Client: Which surface of the target does this nanobody cover?

Consultant: A mostly helical face, mixing charged and hydrophobic side chains, on a co-chaperone DjlA N-terminal domain-containing protein from Maribacter. All structures and binding outcomes here are computed, not measured.

Client: The target reads: MNFEISEKLAIVKVIDALIHADGIVHNGEIHAFGKLMKILDFDANFLIQARFLETEQSISMVRNFSQEKKDMLENLMAEMAKADGFVHQKEIDMMENVLSAIKLQMHSSV

The starting nanobody reads: QVQLVESGGGLVQAEGSLRLSCLVSGDIFDSSLTGWYRQAPGKQREFVARINILRITRYADSVRGRFTISKDNSKKTLYLQMGSLQPEDTAVYYCRLIYRDSYWGQGTQVTVSS

Co-folded model of the target and the binder:
């Protein structure tokens, strides 16, 4: 992973905020967040630190990622959404919300 | 160890077609963002097309409508169907795979004659 610690914290904050946006946390979102923690190689202290960040600052940092970092984040999100051949709609919805928040446009042509 | 091997390049006349293939060795193909880049002589490498593991695609504006990216997970192969080729498409085409790291193939030459 090519992310700095501050970048990892910002990613986690944005996803945490999106998961909690409607006040209801679904099982698919909880499972996806657990996969994210493993991929980013962080523990509970890391999540606690992320929660002290301000949401808007974290969104701004992620929006300012290079295209390479945004591509890596897209793959990270897609991997979280597709676990062992199972894709939960809430994981797809979360991925789309994050990609929209960082202004990464997807062009569908399949 | 992950290896990417491109094939299908060559010389083709303008308005012609080519299909590039990228065979990926290793177990991570199904979990990877995959794509094509190209580099013309004296220019920087540029994005061409990509497809993620949910099969959502993106294209550079210069190739949209002419090129189609696809993949076959059973064959661990990424494809680029190139149509309506123009001399400006002449480049070395590189396969790229993004998992936890970024991997590149060695490239295949595509030459479009006028």
């Amino acid at each position: 992973m090519n992310f700095e610690i501050s970048e990892k914290l910002a990613i986690v904050k944005v996803i945490d905020a999106l998961i909690h946006a409607d006040g209801i946390v679904h099982n698919g979102e909880i499972h996806a967040f657990g996969k994210l923690m493993k991929i980013l190689d962080f523990d509970a202290n890391f999540l606690i630190q992320a929660r002290f960040l301000e949401t808007e600052q974290s969104i701004s940092m992620v929006r300012n990622f290079s295209q390479e970092k945004k591509d890596m984040l897209e793959n990270l999100m897609a991997e979280m959404a597709k676990a062992d051949g199972f894709v939960h709609q809430k994981e797809i919805d979360m991925m789309e919300n994050v990609l929209s928040a960082i202004k990464l446009q997807m062009h569908s042509s399949v | 160890q992950v290896q990417l091997v491109e094939s299908g390049g060559g010389l083709v006349q303008a308005e012609g077609s080519l299909r590039l293939s990228c065979l990926v060795s290793g177990d991570i193909f199904d979990s990877s963002l995959t794509g094509w880049y190209r580099q013309a002589p004296g220019k920087q490498r540029e994005f061409v097309a990509r497809i993620n593991i949910l099969r959502i695609t993106r294209y550079a504006d210069s190739v949209r409508g002419r090129f189609t990216i696809s993949k076959d997970n059973s064959k661990k192969t990424l494809y680029l169907q190139m149509g309506s080729l123009q001399p400006e498409d002449t480049a070395v085409y590189y396969c790229r795979l993004i998992y936890r790291d970024s991997y590149w193939g060695q490239g295949t030459q595509v030459t479009v004659s006028s």

Numbering is sequential along each chain, not by an antibody scheme. Would the nanobody with asparagine in place of Arg58 be a stronger or weaker candidate?

Consultant: Weaker, the prediction suggests. Arg58, in CDR2, rests against target Met106 and His107. The variant has no reliable pose, perhaps because asparagine cannot reach them.

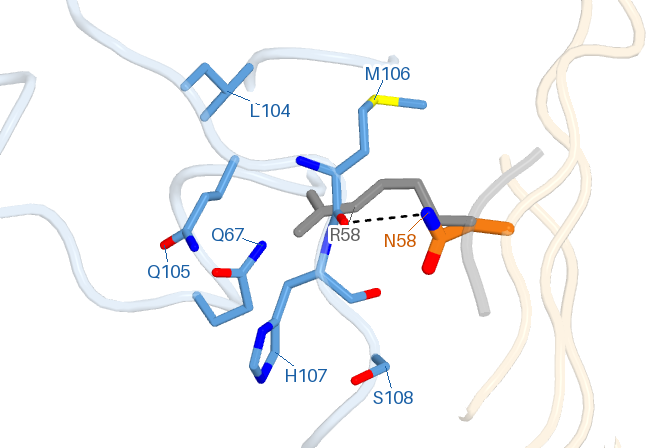
Asparagine (orange) in place of Arg58 (gray), with target residues including Met106 and His107 (blue). Only one of the repeated predictions is pictured each time, with dashes for its possible hydrogen bonds; the text goes by what most predictions agree on, which may be fewer bonds.

Client: Is the design with serine in place of Asp30 predicted to bind better?

Consultant: No, predicted worse. This CDR1 aspartate only grazes target Lys82, which hardly explains why the variant lacks a convincing pose.

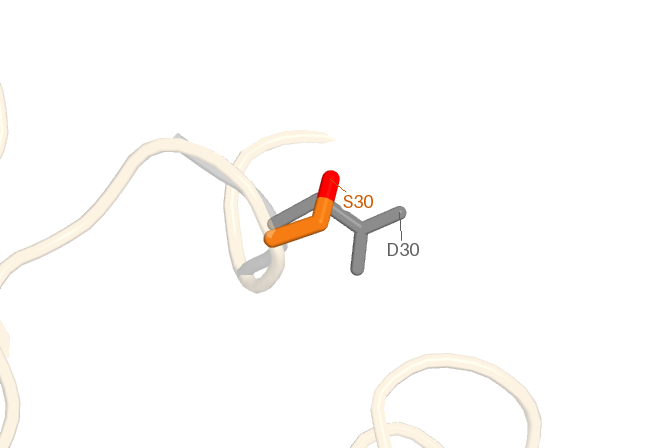
Serine in place of Asp30, overlaid on the earlier pose, with no target residue close enough to draw.

Client: Is binding impaired by glutamate in place of Ser32?

Consultant: Yes, predicted binding is impaired. Ser32, in CDR1, brushes target Asn75. Glutamate leaves the pose uncertain, possibly because this face is already acidic.

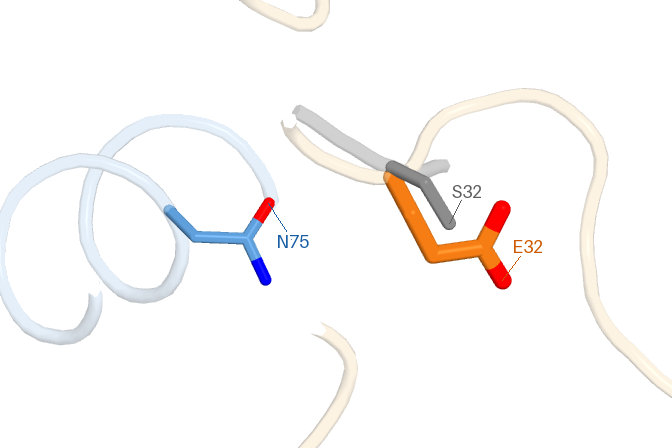
Glutamate in place of Ser32, with target Asn75.

Client: Does valine in place of Ile98 compromise recognition?

Consultant: No, modelled recognition improves, making this design the incumbent. Both CDR3 residues lie against target Asp71 and Met72, and a backbone hydrogen bond to target Asn75 drops out here, so the contacts don't explain the gain.

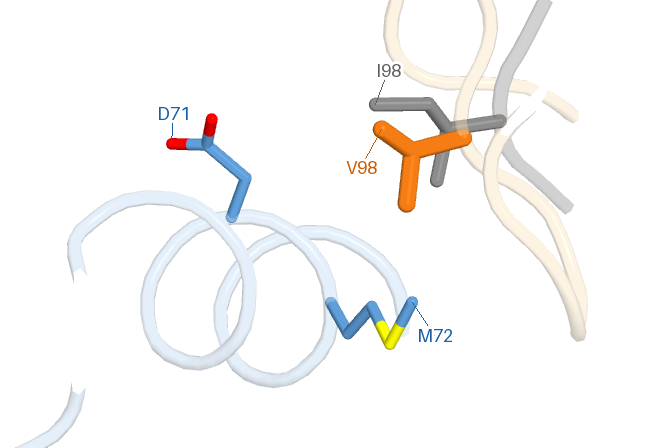
Valine in place of Ile98, with target Asp71 and Met72.

Client: With leucine in place of Val98, does the nanobody become less sticky?

Consultant: No, it is predicted about equally sticky. Leucine meets the same target residues, while nanobody Arg100 trades packing for a backbone hydrogen bond at target Met1. Valine stays.

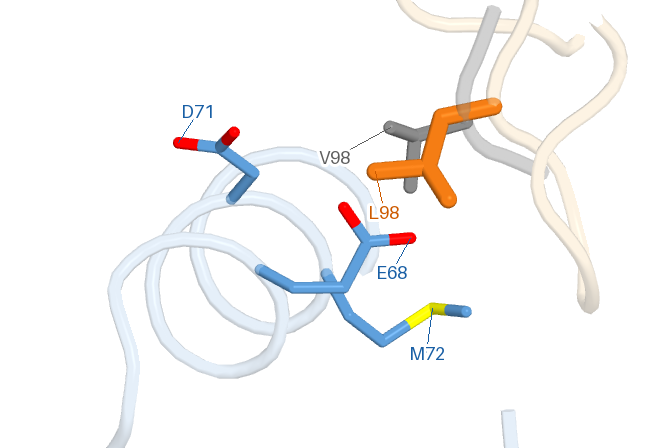
Leucine in place of Val98, with target Glu68, Asp71 and Met72.

Client: Can valine in place of Thr57 be regarded as beneficial?

Consultant: No, it is computed to be inconsequential. Neither residue makes a lasting target contact from this CDR2 position, and threonine stays.

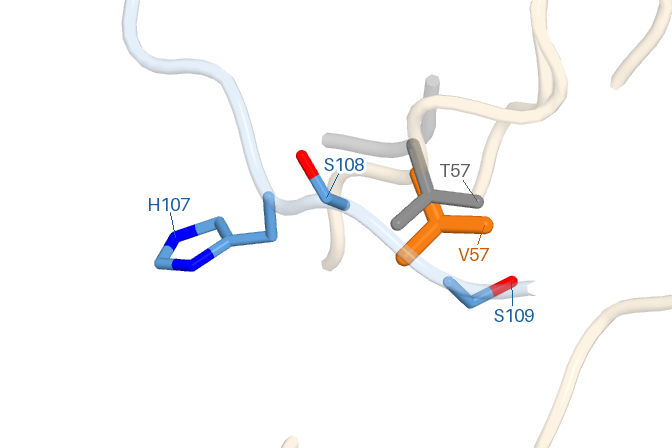
Valine in place of Thr57, with target His107, Ser108 and Ser109.

Client: Would aspartate in place of Arg96 make a stronger or weaker candidate?

Consultant: Far weaker, by prediction. Arg96, in CDR3, forms a salt bridge with target Asp71. Reversing the charge probably turns attraction into repulsion, and no dependable pose remains.

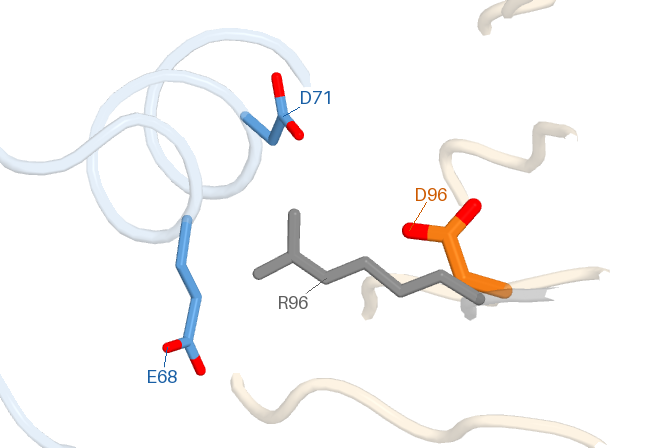
Aspartate in place of Arg96, with target Glu68 and Asp71.

Client: Is the design with methionine in place of Ile53 the better binder?

Consultant: No, predicted comparable. Both hydrophobic side chains reach from CDR2 to target Ala78, Glu79 and Lys82, so methionine apparently adds little. Isoleucine stays.

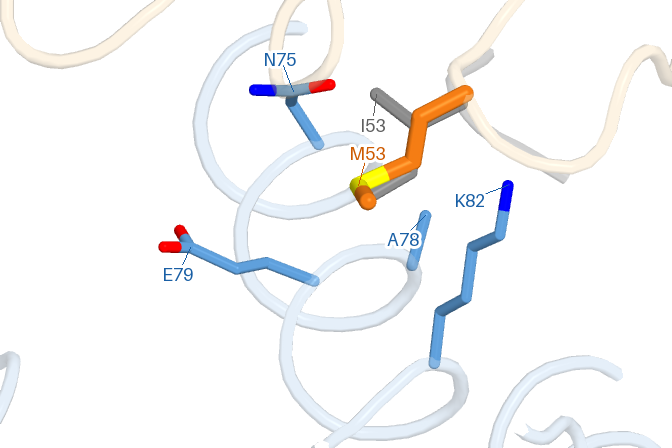
Methionine in place of Ile53, with target Ala78, Glu79 and Lys82.

Client: Is binding impaired by tyrosine in place of Arg58?

Consultant: Not at all; predicted binding is enhanced. The incumbent's arginine only skims target Leu104 and Met106, whereas tyrosine lies along target Gln105 through Ser108, its ring plausibly offering a broader surface. Nanobody Thr57 and Tyr59 gain hydrogen bonds to the target's tail, though Arg50 loses its salt bridge to target Asp71. Tyr58 joins Val98 in the incumbent.

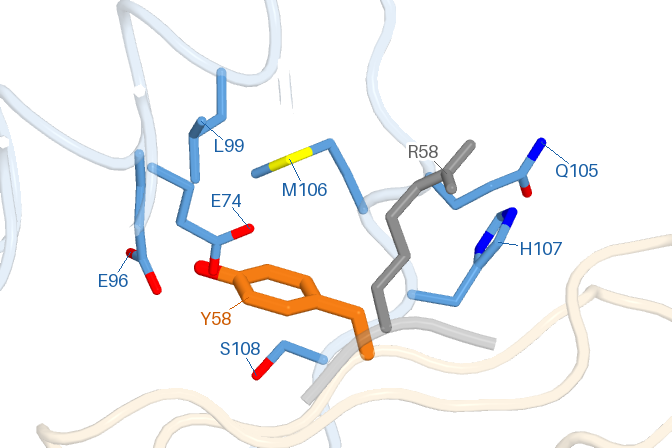
Tyrosine in place of Arg58, with target Leu99 and Gln105 through Ser108.

Client: Does serine in place of Leu54 compromise recognition?

Consultant: Yes, modelled recognition is severely compromised. Leu54, in CDR2, nestles among target Ala78, Lys82, Val87 and Met95. Small, polar serine presumably leaves that largely hydrophobic pocket unfilled, and the pose becomes unreliable.

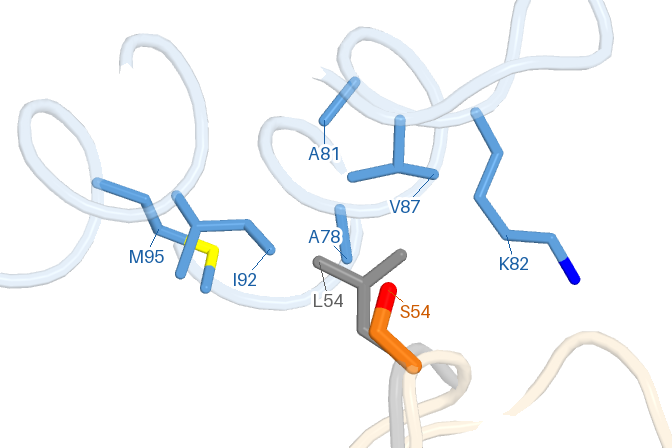
Serine in place of Leu54, overlaid on the earlier pose, with target Ala78, Lys82, Val87 and Met95.

Client: With valine in place of Ile53, does the nanobody become less sticky?

Consultant: No, about equally sticky in the prediction. Valine keeps target Lys82 but gives up Ala78 and Glu79, suggesting those contacts are dispensable at this position. The incumbent stands.

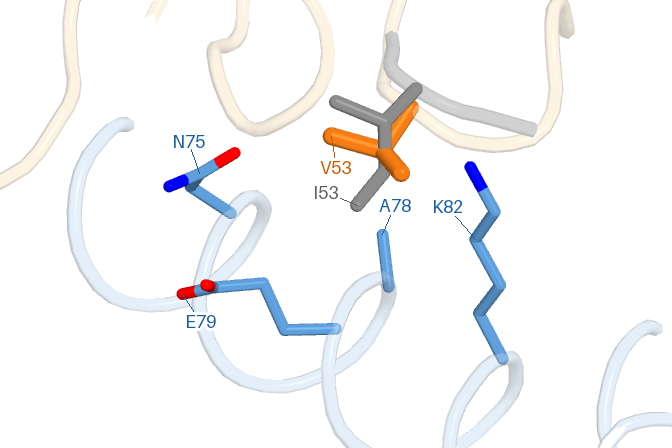
Valine in place of Ile53, with target Ala78, Glu79 and Lys82.

Client: Can tryptophan in place of Tyr99 be regarded as beneficial?

Consultant: No, its predicted effect is negligible. Tyr99, in CDR3, lightly touches target Met72, Asn75 and Glu79; the larger ring merely brushes the first two. Tyrosine stays.

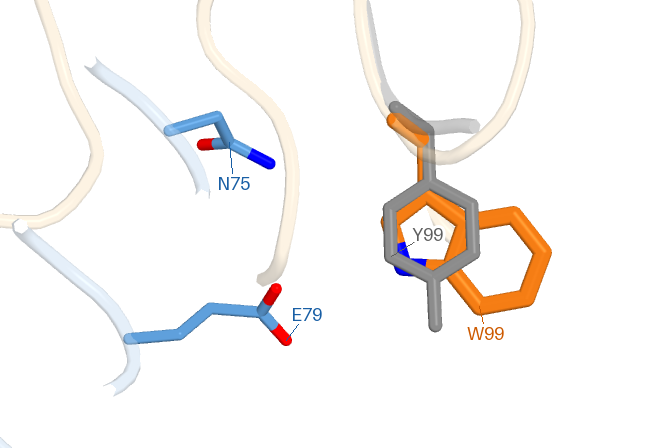
Tryptophan in place of Tyr99, with target Asn75 and Glu79.

Client: Would isoleucine in place of Ser102 make a stronger or weaker candidate?

Consultant: Stronger, the prediction suggests. Both CDR3 residues meet target Glu68, but isoleucine may cover its side-chain carbons better. Nanobody Tyr58 also gains contact with target Leu99, while nanobody Tyr37, Thr57 and Tyr59 lose hydrogen bonds, so the cause is uncertain. The incumbent takes this mutation.

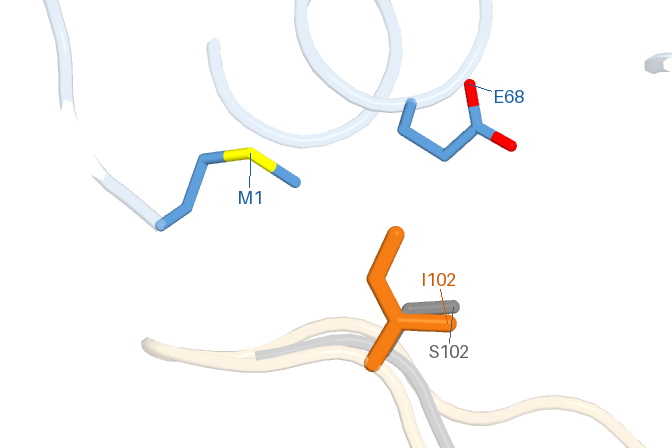
Isoleucine in place of Ser102, with target Met1 and Glu68.

Client: Is the design with histidine in place of Tyr99 the better binder?

Consultant: No, predicted comparable. Histidine's ring keeps the same glancing contacts, and nanobody Asp61 picks up target His107 without evident benefit. Tyrosine stays.

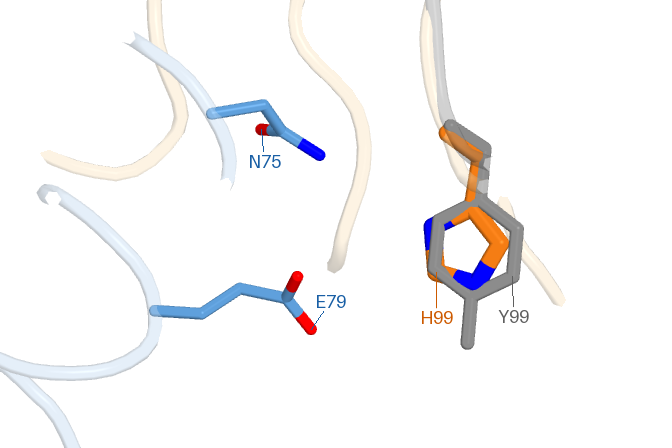
Histidine in place of Tyr99, with target Asn75 and Glu79.

Client: Is binding impaired by phenylalanine in place of Leu54?

Consultant: Yes, predicted binding is greatly impaired. The ring keeps target Ala78 and Lys82 but exchanges Val87 and Met95 for Ala81 and Ile92. Nanobody Arg50, Ile53 and Tyr58 each lose packing, suggesting that its bulk unsettles CDR2.

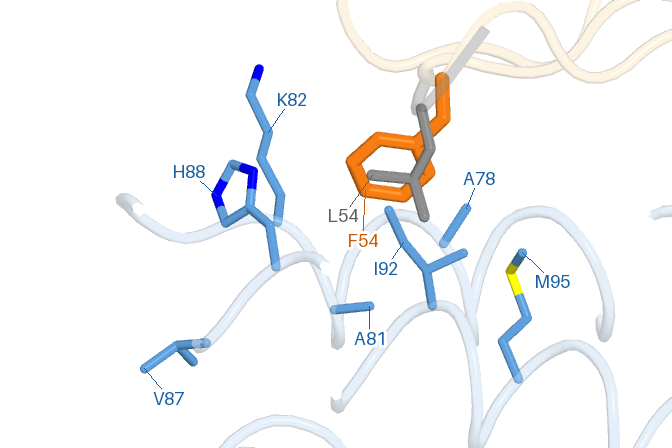
Phenylalanine in place of Leu54, with target Ala81, Val87, Ile92 and Met95.

Client: Does leucine in place of Tyr99 compromise recognition?

Consultant: Yes, modelled recognition suffers. Leucine still grazes target Met72 and Asn75, but nanobody Arg100 loses its salt bridge to target Glu79, and Val98 loses the backbone hydrogen bond to target Asn75 that it makes in the incumbent. A ring here may help hold CDR3 in shape.

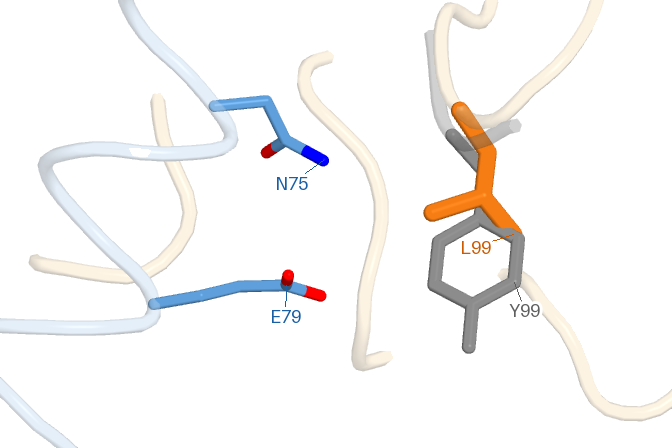
Leucine in place of Tyr99, with target Asn75 and Glu79.

Client: With tryptophan in place of Leu54, does the nanobody become less sticky?

Consultant: Yes, it is predicted far less sticky. Tryptophan is probably too large for the pocket that leucine occupies, and no credible pose emerges.

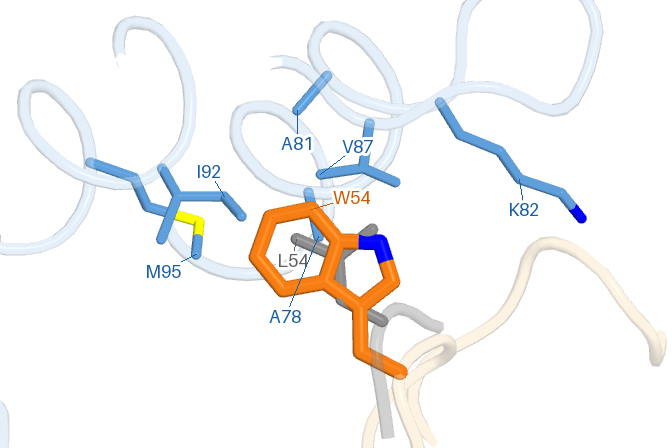
Tryptophan in place of Leu54, with target Ala78, Lys82, Val87 and Met95.

Client: Which design is best overall?

Consultant: The one carrying Tyr58, Val98 and Ile102. It is predicted to bind far better than the start, with moderate confidence in its interface. Its sequence is: QVQLVESGGGLVQAEGSLRLSCLVSGDIFDSSLTGWYRQAPGKQREFVARINILRITYYADSVRGRFTISKDNSKKTLYLQMGSLQPEDTAVYYCRLVYRDIYWGQGTQVTVSS

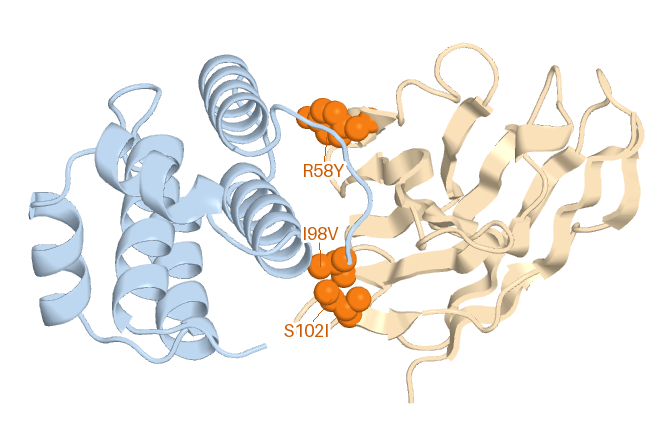
The final complex, with the target pale blue, the nanobody pale orange and the changed side chains as orange spheres.

Client: What does this target want from a binder?

Consultant: The predictions favor leucine at nanobody position 54 for the hydrophobic pocket, and arginine at 96 opposite target Asp71. Nanobody Arg50 and Arg100 also form salt bridges, with target Glu74 and Glu79 respectively, although no mutation tests them. The CDR1 and CDR3 backbones hydrogen-bond to target Asn75.

Around that core, they favor tyrosine at nanobody position 58, valine or leucine at 98, an aromatic ring at 99 and isoleucine at 102, while 53 accepts isoleucine, methionine or valine. They disfavor serine at 30, glutamate at 32, asparagine at 58 and leucine at 99. Above all, they argue against charge reversal at 96, and against either a small polar or a bulky aromatic side chain at 54.